The chemical problem at this site is how to cover a strand surface where aromatic and aliphatic side chains lie among charges of both signs. The target is a putative beta-lactamase-inhibitor-like, PepSY-like domain protein from Chitinophagaceae, and the binder is a helical miniprotein. All structures and outcomes here are model predictions, not experimental results.

Target: MKKTLLAILLSAGVMLSAAAQDVKESDVPAAVKTNFKSAFSNAKDVEWKKKEGNYKAKFEINGTDYIAYYGADGKIISKGLKIRRSELPSAIADAVKSGYAGRTIDNVYRMDKNGSAYYLVKLEGDPDTKVLYTPDGQVAKEKVD

Starting binder: DEELEEIIRRLEYYMRVYIFLRMDNGNNLAELAATRQKIRDLRAQARALGAAAAIEEAIARVGGDEVPLRLSDSDVNAIDRALFGDDSQ

The two are predicted to dock like this:
Amino acid sequence: MKKTLLAILLSAGVMLSAAAQDVKESDVPAAVKTNFKSAFSNAKDVEWKKKEGNYKAKFEINGTDYIAYYGADGKIISKGLKIRRSELPSAIADAVKSGYAGRTIDNVYRMDKNGSAYYLVKLEGDPDTKVLYTPDGQVAKEKVD
Amino acid sequence: DEELEEIIRRLEYYMRVYIFLRMDNGNNLAELAATRQKIRDLRAQARALGAAAAIEEAIARVGGDEVPLRLSDSDVNAIDRALFGDDSQ
């Protein structure tokens, strides 16, 4: 009988997050919806997800993809702008190349939390992996969700 | 030609960043101002290459009606107050 499950803990910082679940807009707290509509009045194609008591909006404005994270109280946690892979800072592109060689970058978001920039990189795999970077290419300890 | 394409690509990126930063209630006013300056610099570079029409088209493509490329006086005053307090004129 193998008891090697503890050995996978080191690489699993991102993998330990619960998956976000689709939620109906009617199940989103009123404070969240009010603040979202105030901040992003032009949003189209809004999709809501819930993760660990927090709410994520995925939406589009004028053909550009965005995300925003809210606590249940309606306070914004972070927001994200979808960017092209070529728009990553070179330090992050290098960090992905060295740390995740052979993995394909699926999506990249420029994240803002409390006026600080971060970069969320989604890597294709089984399972998909999300890594949050600081602009200088280090793995961030902050949570944006 | 290749230089102009890179200038336009960078302009489009910073315009998307500018729109993104404007969606926040004041937490990123310094970056908003810096991003606006990068857009101004790229427009000047493209004009120096004789490409004013290409820049105008790129601006329209990214922003449409939702990006005032010129900050209003009230936006400038809000940025100055956020960055410098009451010391601005």

Each round mutates the reference, the best design so far. Residues belong to the binder unless marked as the target's.

Should I prioritize V67D+P68V, at two loop positions with no steady target contact?

Prediction: Yes, binding rises, and this becomes the reference. Neither new residue makes a steady contact, but Y13 gains a hydrogen bond to target R110 and D24 packs against target I76, while R16's salt bridge to target E87 and two backbone hydrogen bonds disappear. Any benefit seems indirect.

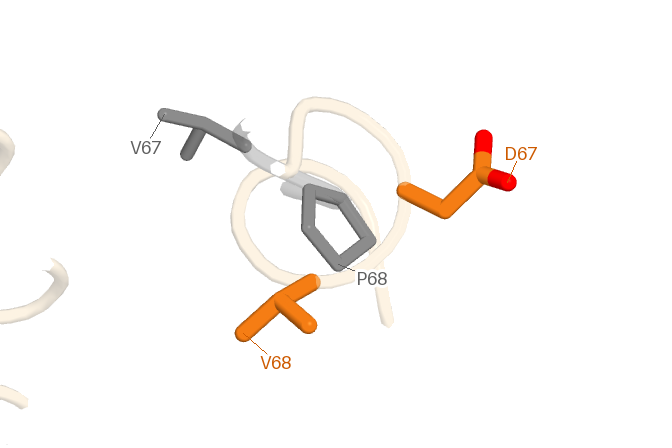
V67D and P68V, with old side chains gray and new ones orange; target residues, blue in close-ups, are too distant to appear. Here and below, any dashes link polar atoms that lie close in one sampled model; only those that persist from model to model count as bonds in the text.

Does V17A+E31L give better affinity than the reference? V17 rests on target R110, and E31 lies near the like charge of target D112.

Prediction: No, far poorer affinity, with no reliable binding pose. Trimming valine may remove useful packing, and leucine cannot pair with the nearby arginine, but the two effects cannot be separated.

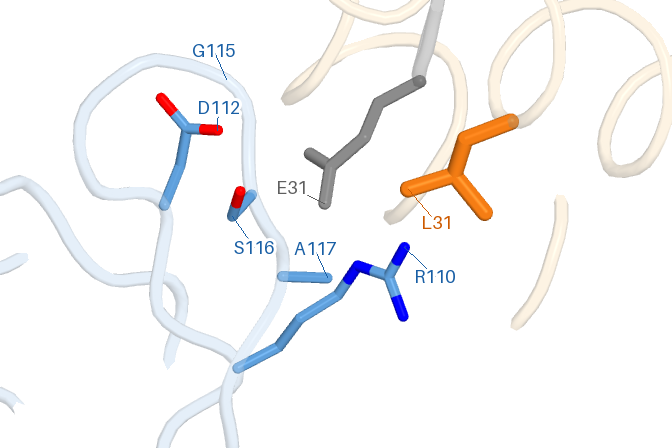
E31L beside target R110, D112 and A117.

Is the binder improved by Y13I+F20M? On helix 1, Y13 contacts target I83, E87 and R110, while F20 covers target Y66, K79, G80, L81 and D112.

Prediction: It appears not; binding worsens sharply and the pose becomes uncertain. Two aromatic rings go at once, so either loss could be responsible.

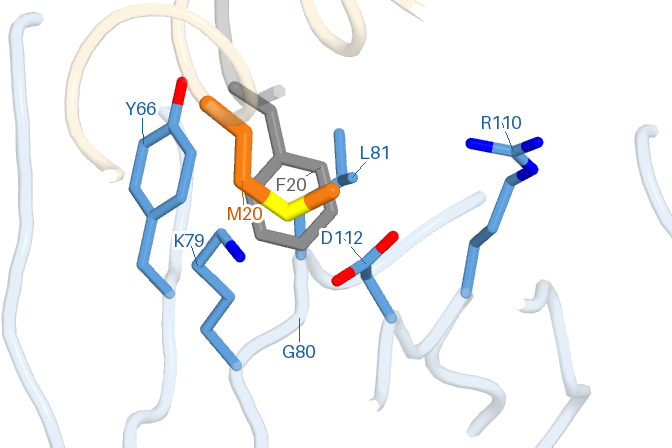
F20M among target Y66, K79, G80 and L81.

Does Y13F+R16E weaken binding? Y13 hydrogen-bonds to target R110, and R16 to target T64.

Prediction: Yes, it does. F13 still packs against target I83 and E87 but lacks the hydroxyl for the hydrogen bond, and E16 only grazes target T64 and L81. Both lost bonds may contribute.

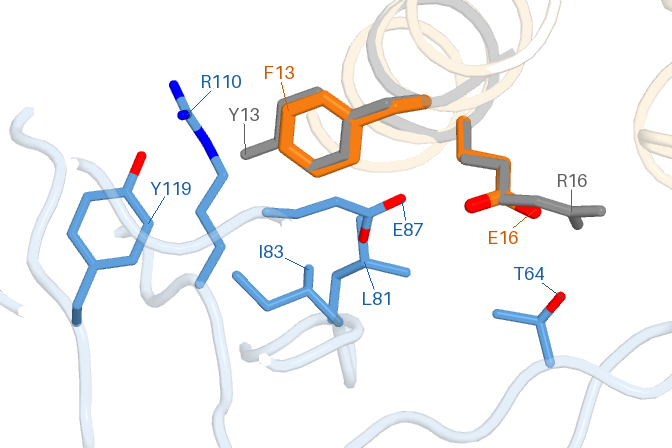
Y13F and R16E near target T64, E87 and R110.

Should I prioritize F20V+D24Y? F20 lies on the patch around target Y66, and loop residue D24 packs against target I76 and forms a salt bridge with target K79.

Prediction: No particular reason; binding is about unchanged. V20 keeps all of F20's partners except target D112, Y24 barely reaches target K79, and I19 gains packing on target Y66. A smaller hydrophobic residue can apparently serve at 20.

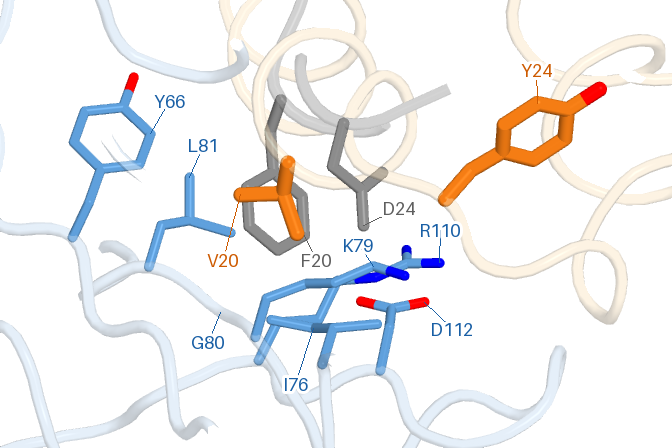
F20V and D24Y near target Y66, I76 and K79.

Does E57A+G63S+G64R give better affinity? E57, on helix 3, has no steady contact, and both loop glycines brush target N62.

Prediction: No, about equal affinity. Of the three, only R64 grazes target N62, suggesting that these positions are peripheral. R16 regains its salt bridge to target E87 without evident benefit.

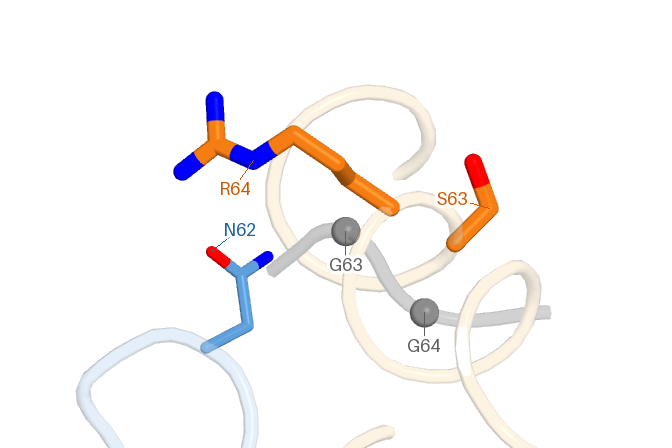
G63S and G64R beside target N62.

Is the binder improved by R16N+D24E+N28H? R16 bonds to target T64, D24 pairs with target K79, and loop residue N28 skims target K79, D112 and G115.

Prediction: It appears not; binding worsens. H28 packs against target G115 and E24 against target A39 and I76, but the salt bridge goes and N16 scarcely reaches the target. As in round 4, losing arginine's long reach may matter.

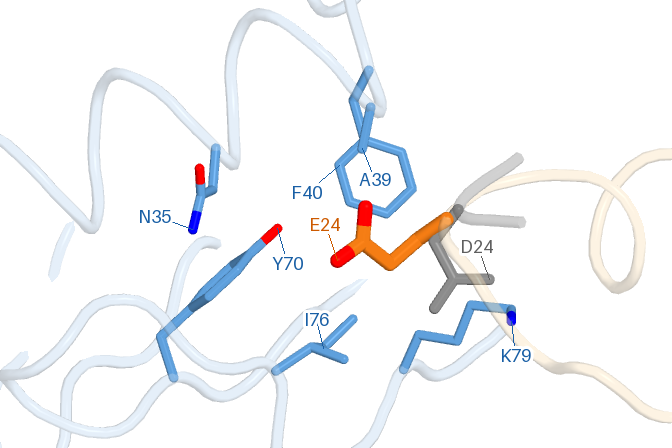
D24E near target A39, I76 and K79.

Does Y13I+F20Y+E31Q weaken binding? Y13 bonds to target R110, F20 covers the patch around target L81, and E31 sits near target D112.

Prediction: Yes, severely, and no dependable pose emerges. Y13I recurs from round 3, making it a suspect, though an added hydroxyl at 20 or a lost charge at 31 could also hurt.

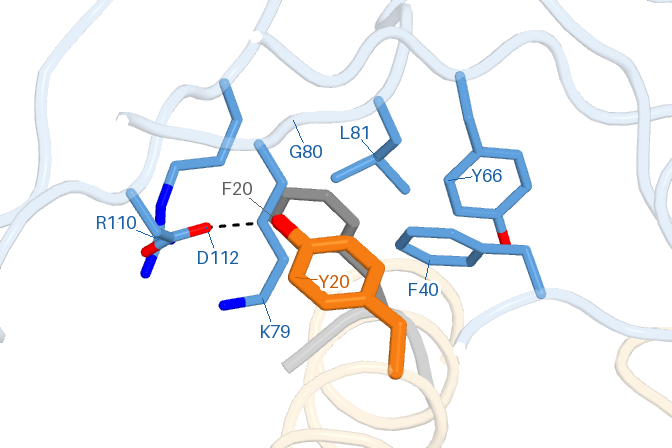
F20Y among target Y66, K79 and L81.

Should I prioritize Y13E+E31K? Y13 packs against target I83 and E87, and E31 neighbors target D112.

Prediction: No, deprioritize it; binding falls steeply and the binder finds no clear placement. Glutamate at 13 could repel target E87, while lysine at 31, although complementary to target D112, could repel target R110.

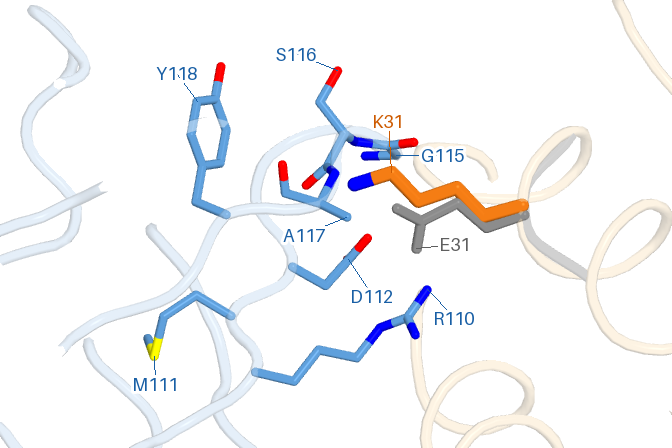
E31K, overlaid on the reference pose, near target R110 and D112.

Does F20G+L21K give better affinity? F20 spans the patch from target Y66 to D112, and L21 also rests on target D112.

Prediction: No, far poorer affinity, without a trustworthy pose. Unlike valine, glycine leaves no side chain to cover the patch and may destabilize the helix. Lysine's share is unknown.

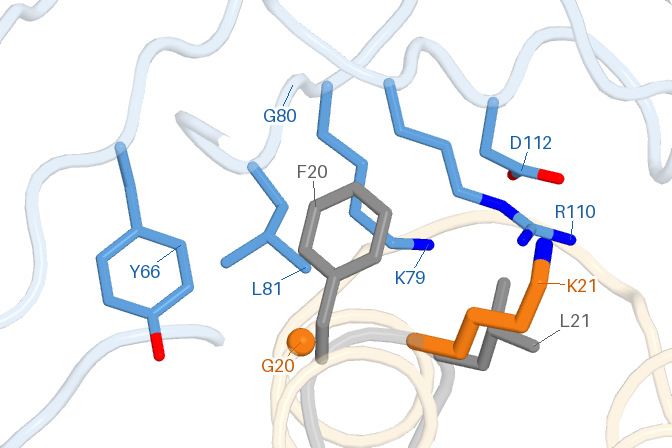
F20G and L21K, overlaid on the reference pose, near target Y66, L81 and D112.

Is the binder improved by L21E+N27S+G63L? L21 packs against target D112, N27 brushes target N114 and G115, and G63 brushes target N62.

Prediction: It appears not; little changes. E21 forms a salt bridge with target R110, L63 makes a backbone hydrogen bond to target N62, and S27 has no steady contact. The new bonds may merely offset lost packing.

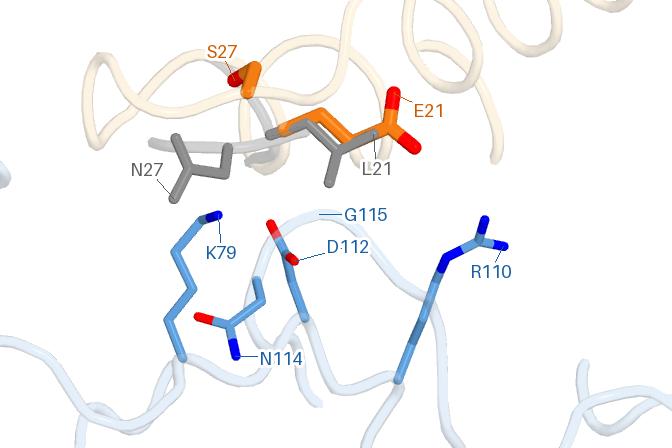
L21E and N27S near target R110, D112 and N114.

Does F20M+M23E weaken binding? F20 covers the patch around target L81, and M23, just past helix 1, packs against target F40, I61 and Y66.

Prediction: No, binding looks unaffected. M20 keeps most of the packing, E23 shifts to target A39, and both M20 and L21 make backbone hydrogen bonds to target K79. Methionine's tolerance here points to Y13I as the likelier problem in round 3.

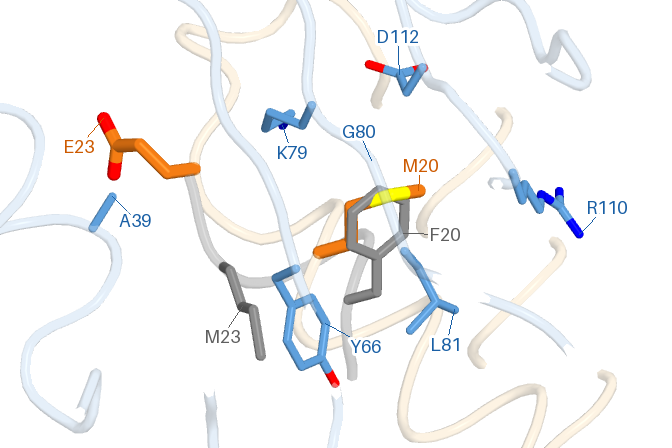
F20M and M23E near target A39, Y66 and K79.

Should I prioritize D24N+E66L+A78D? D24 contacts target I76 and K79, while loop residue E66 and helix 4 residue A78 have no steady contact.

Prediction: Yes, binding rises, and this becomes the reference. N24 packs against target A39, while L66 and D78 remain off the interface. The salt bridge is gone, but F20, L21 and M23 all make backbone hydrogen bonds to target K79. Neutral asparagine may free the lysine to engage the end of helix 1, though D24N is never tried alone.

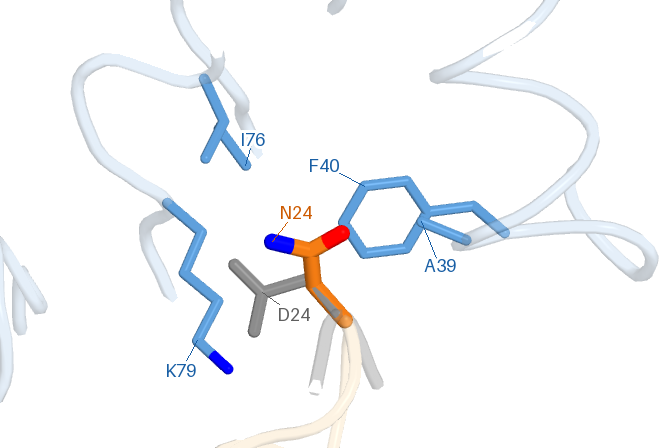
D24N near target A39, I76 and K79.

Does D1N+N24L+R40A give better affinity? N24 rests on target A39, while D1 and R40 have no steady contact.

Prediction: No, poorer affinity. L24 packs against target K79, whose backbone bonds with L21 and M23 vanish, as does N28's bond to target G115. Leucine may disturb the loop's fit around the lysine.

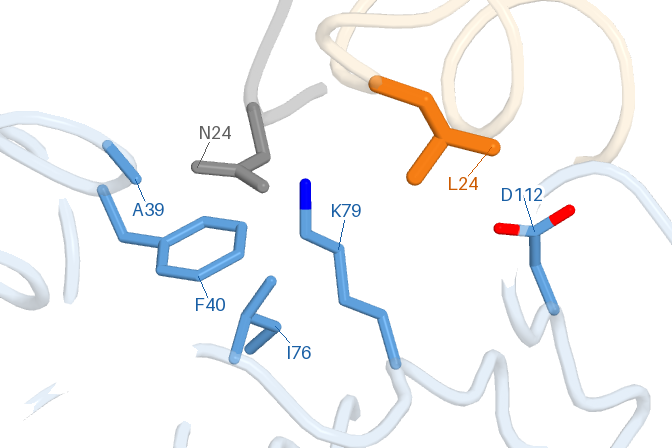
N24L near target A39 and K79.

Is the binder improved by I59V+G63S+D80N? I59 on helix 3 and D80 on helix 4 have no steady contact, and G63 grazes target N62.

Prediction: It appears not; binding worsens greatly and the pose is unresolved. The contacts do not explain this, and G63S is tolerated in round 6. An effect on the binder's own fold is possible.

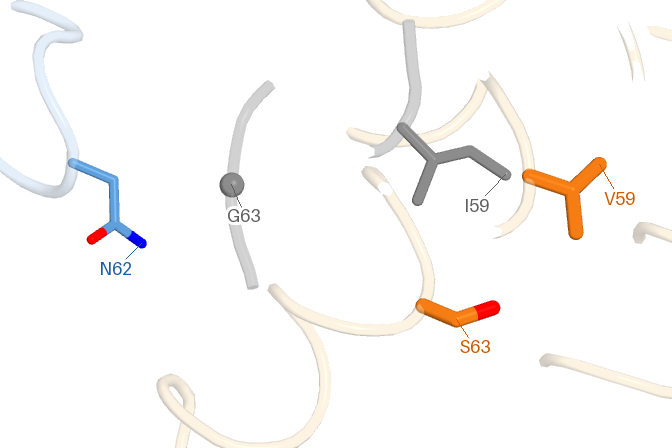
G63S and I59V, overlaid on the reference pose, with target N62.

Does N24F+R47E+S74E weaken binding? N24 touches target A39, while R47 and S74, on helices 2 and 4, have no steady contact.

Prediction: Yes, it does. F24 packs against target F40 and K79, but the same three hydrogen bonds disappear as with leucine. The added packing apparently fails to compensate.

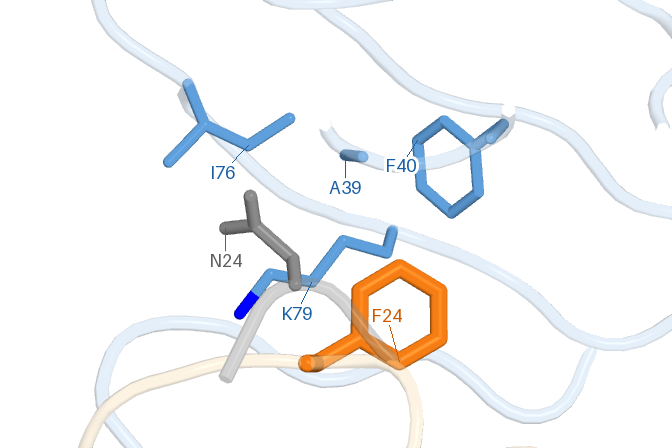
N24F near target A39, F40 and K79.

Should I prioritize N24F+E57A? N24 again starts against target A39, and E57 has no steady contact.

Prediction: No, deprioritize it; binding falls sharply. F24 packs against target F40 and K79 and makes its own backbone bond to that lysine, but those from F20, L21 and M23 are lost. With E57A tolerated in round 6, phenylalanine is the likelier cause, although the contacts do not clearly explain the steeper drop.

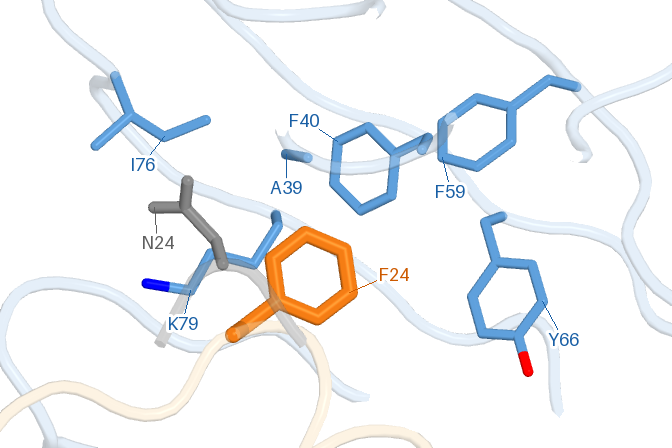
N24F among target F40, Y66 and K79.

Does Y13R+I19V+E31A give better affinity? Y13 and E31 both engage target R110, by a hydrogen bond and a salt bridge respectively, and I19 skims target Y66.

Prediction: No, far poorer affinity, with no convincing pose. Both polar links to target R110 are removed and another positive charge is placed nearby, which plausibly explains the loss.

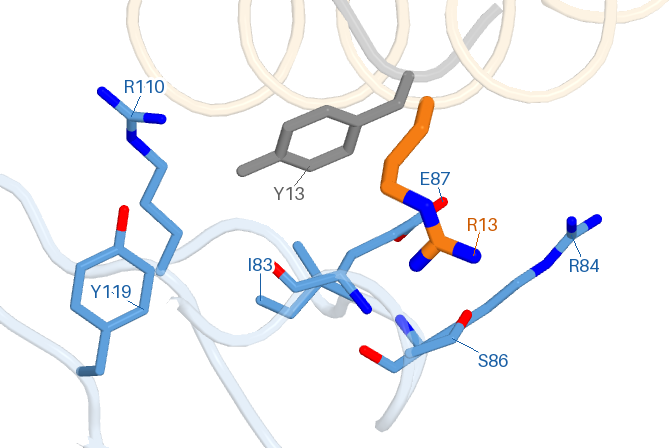
Y13R, overlaid on the reference pose, near target I83, E87 and R110.

The best design comes from round 13 and carries V67D+P68V and D24N+E66L+A78D. It is predicted to bind far better than the start, with a confidently modelled interface.

Final binder: DEELEEIIRRLEYYMRVYIFLRMNNGNNLAELAATRQKIRDLRAQARALGAAAAIEEAIARVGGDLDVLRLSDSDVNDIDRALFGDDSQ

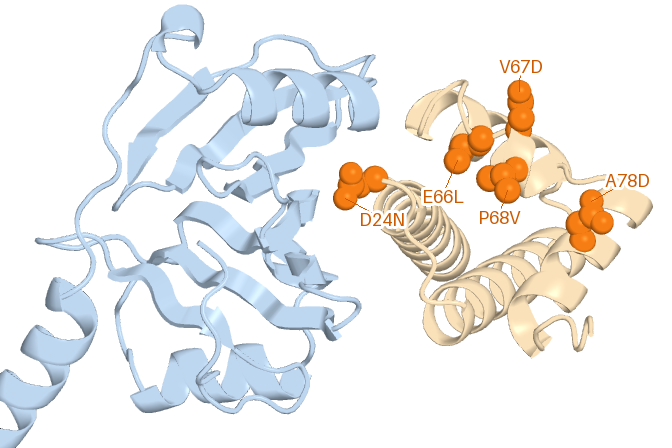
The final complex, with the target pale blue, the binder pale orange and side chains changed from the start as orange spheres.

The predictions favor an interface carried by helix 1 and the stretch just after it. Position 13 suits tyrosine, whose ring packs against target I83 and E87 while its hydroxyl reaches target R110. V17 rests on that same arginine and E31 pairs with it, and arginine at 16 spans target T64, L81 and E87. Position 20 needs hydrophobic cover for target Y66, G80 and L81, from phenylalanine or, in the combinations tried, methionine or valine. Asparagine at 24 accompanies backbone hydrogen bonds from residues 20, 21 and 23 to target K79.

The predictions disfavor nonaromatic residues at 13, replacing R16 or E31, glycine at 20, and leucine or phenylalanine in place of N24. Because every round combines mutations, these preferences remain inferences, and changes away from the interface can matter too.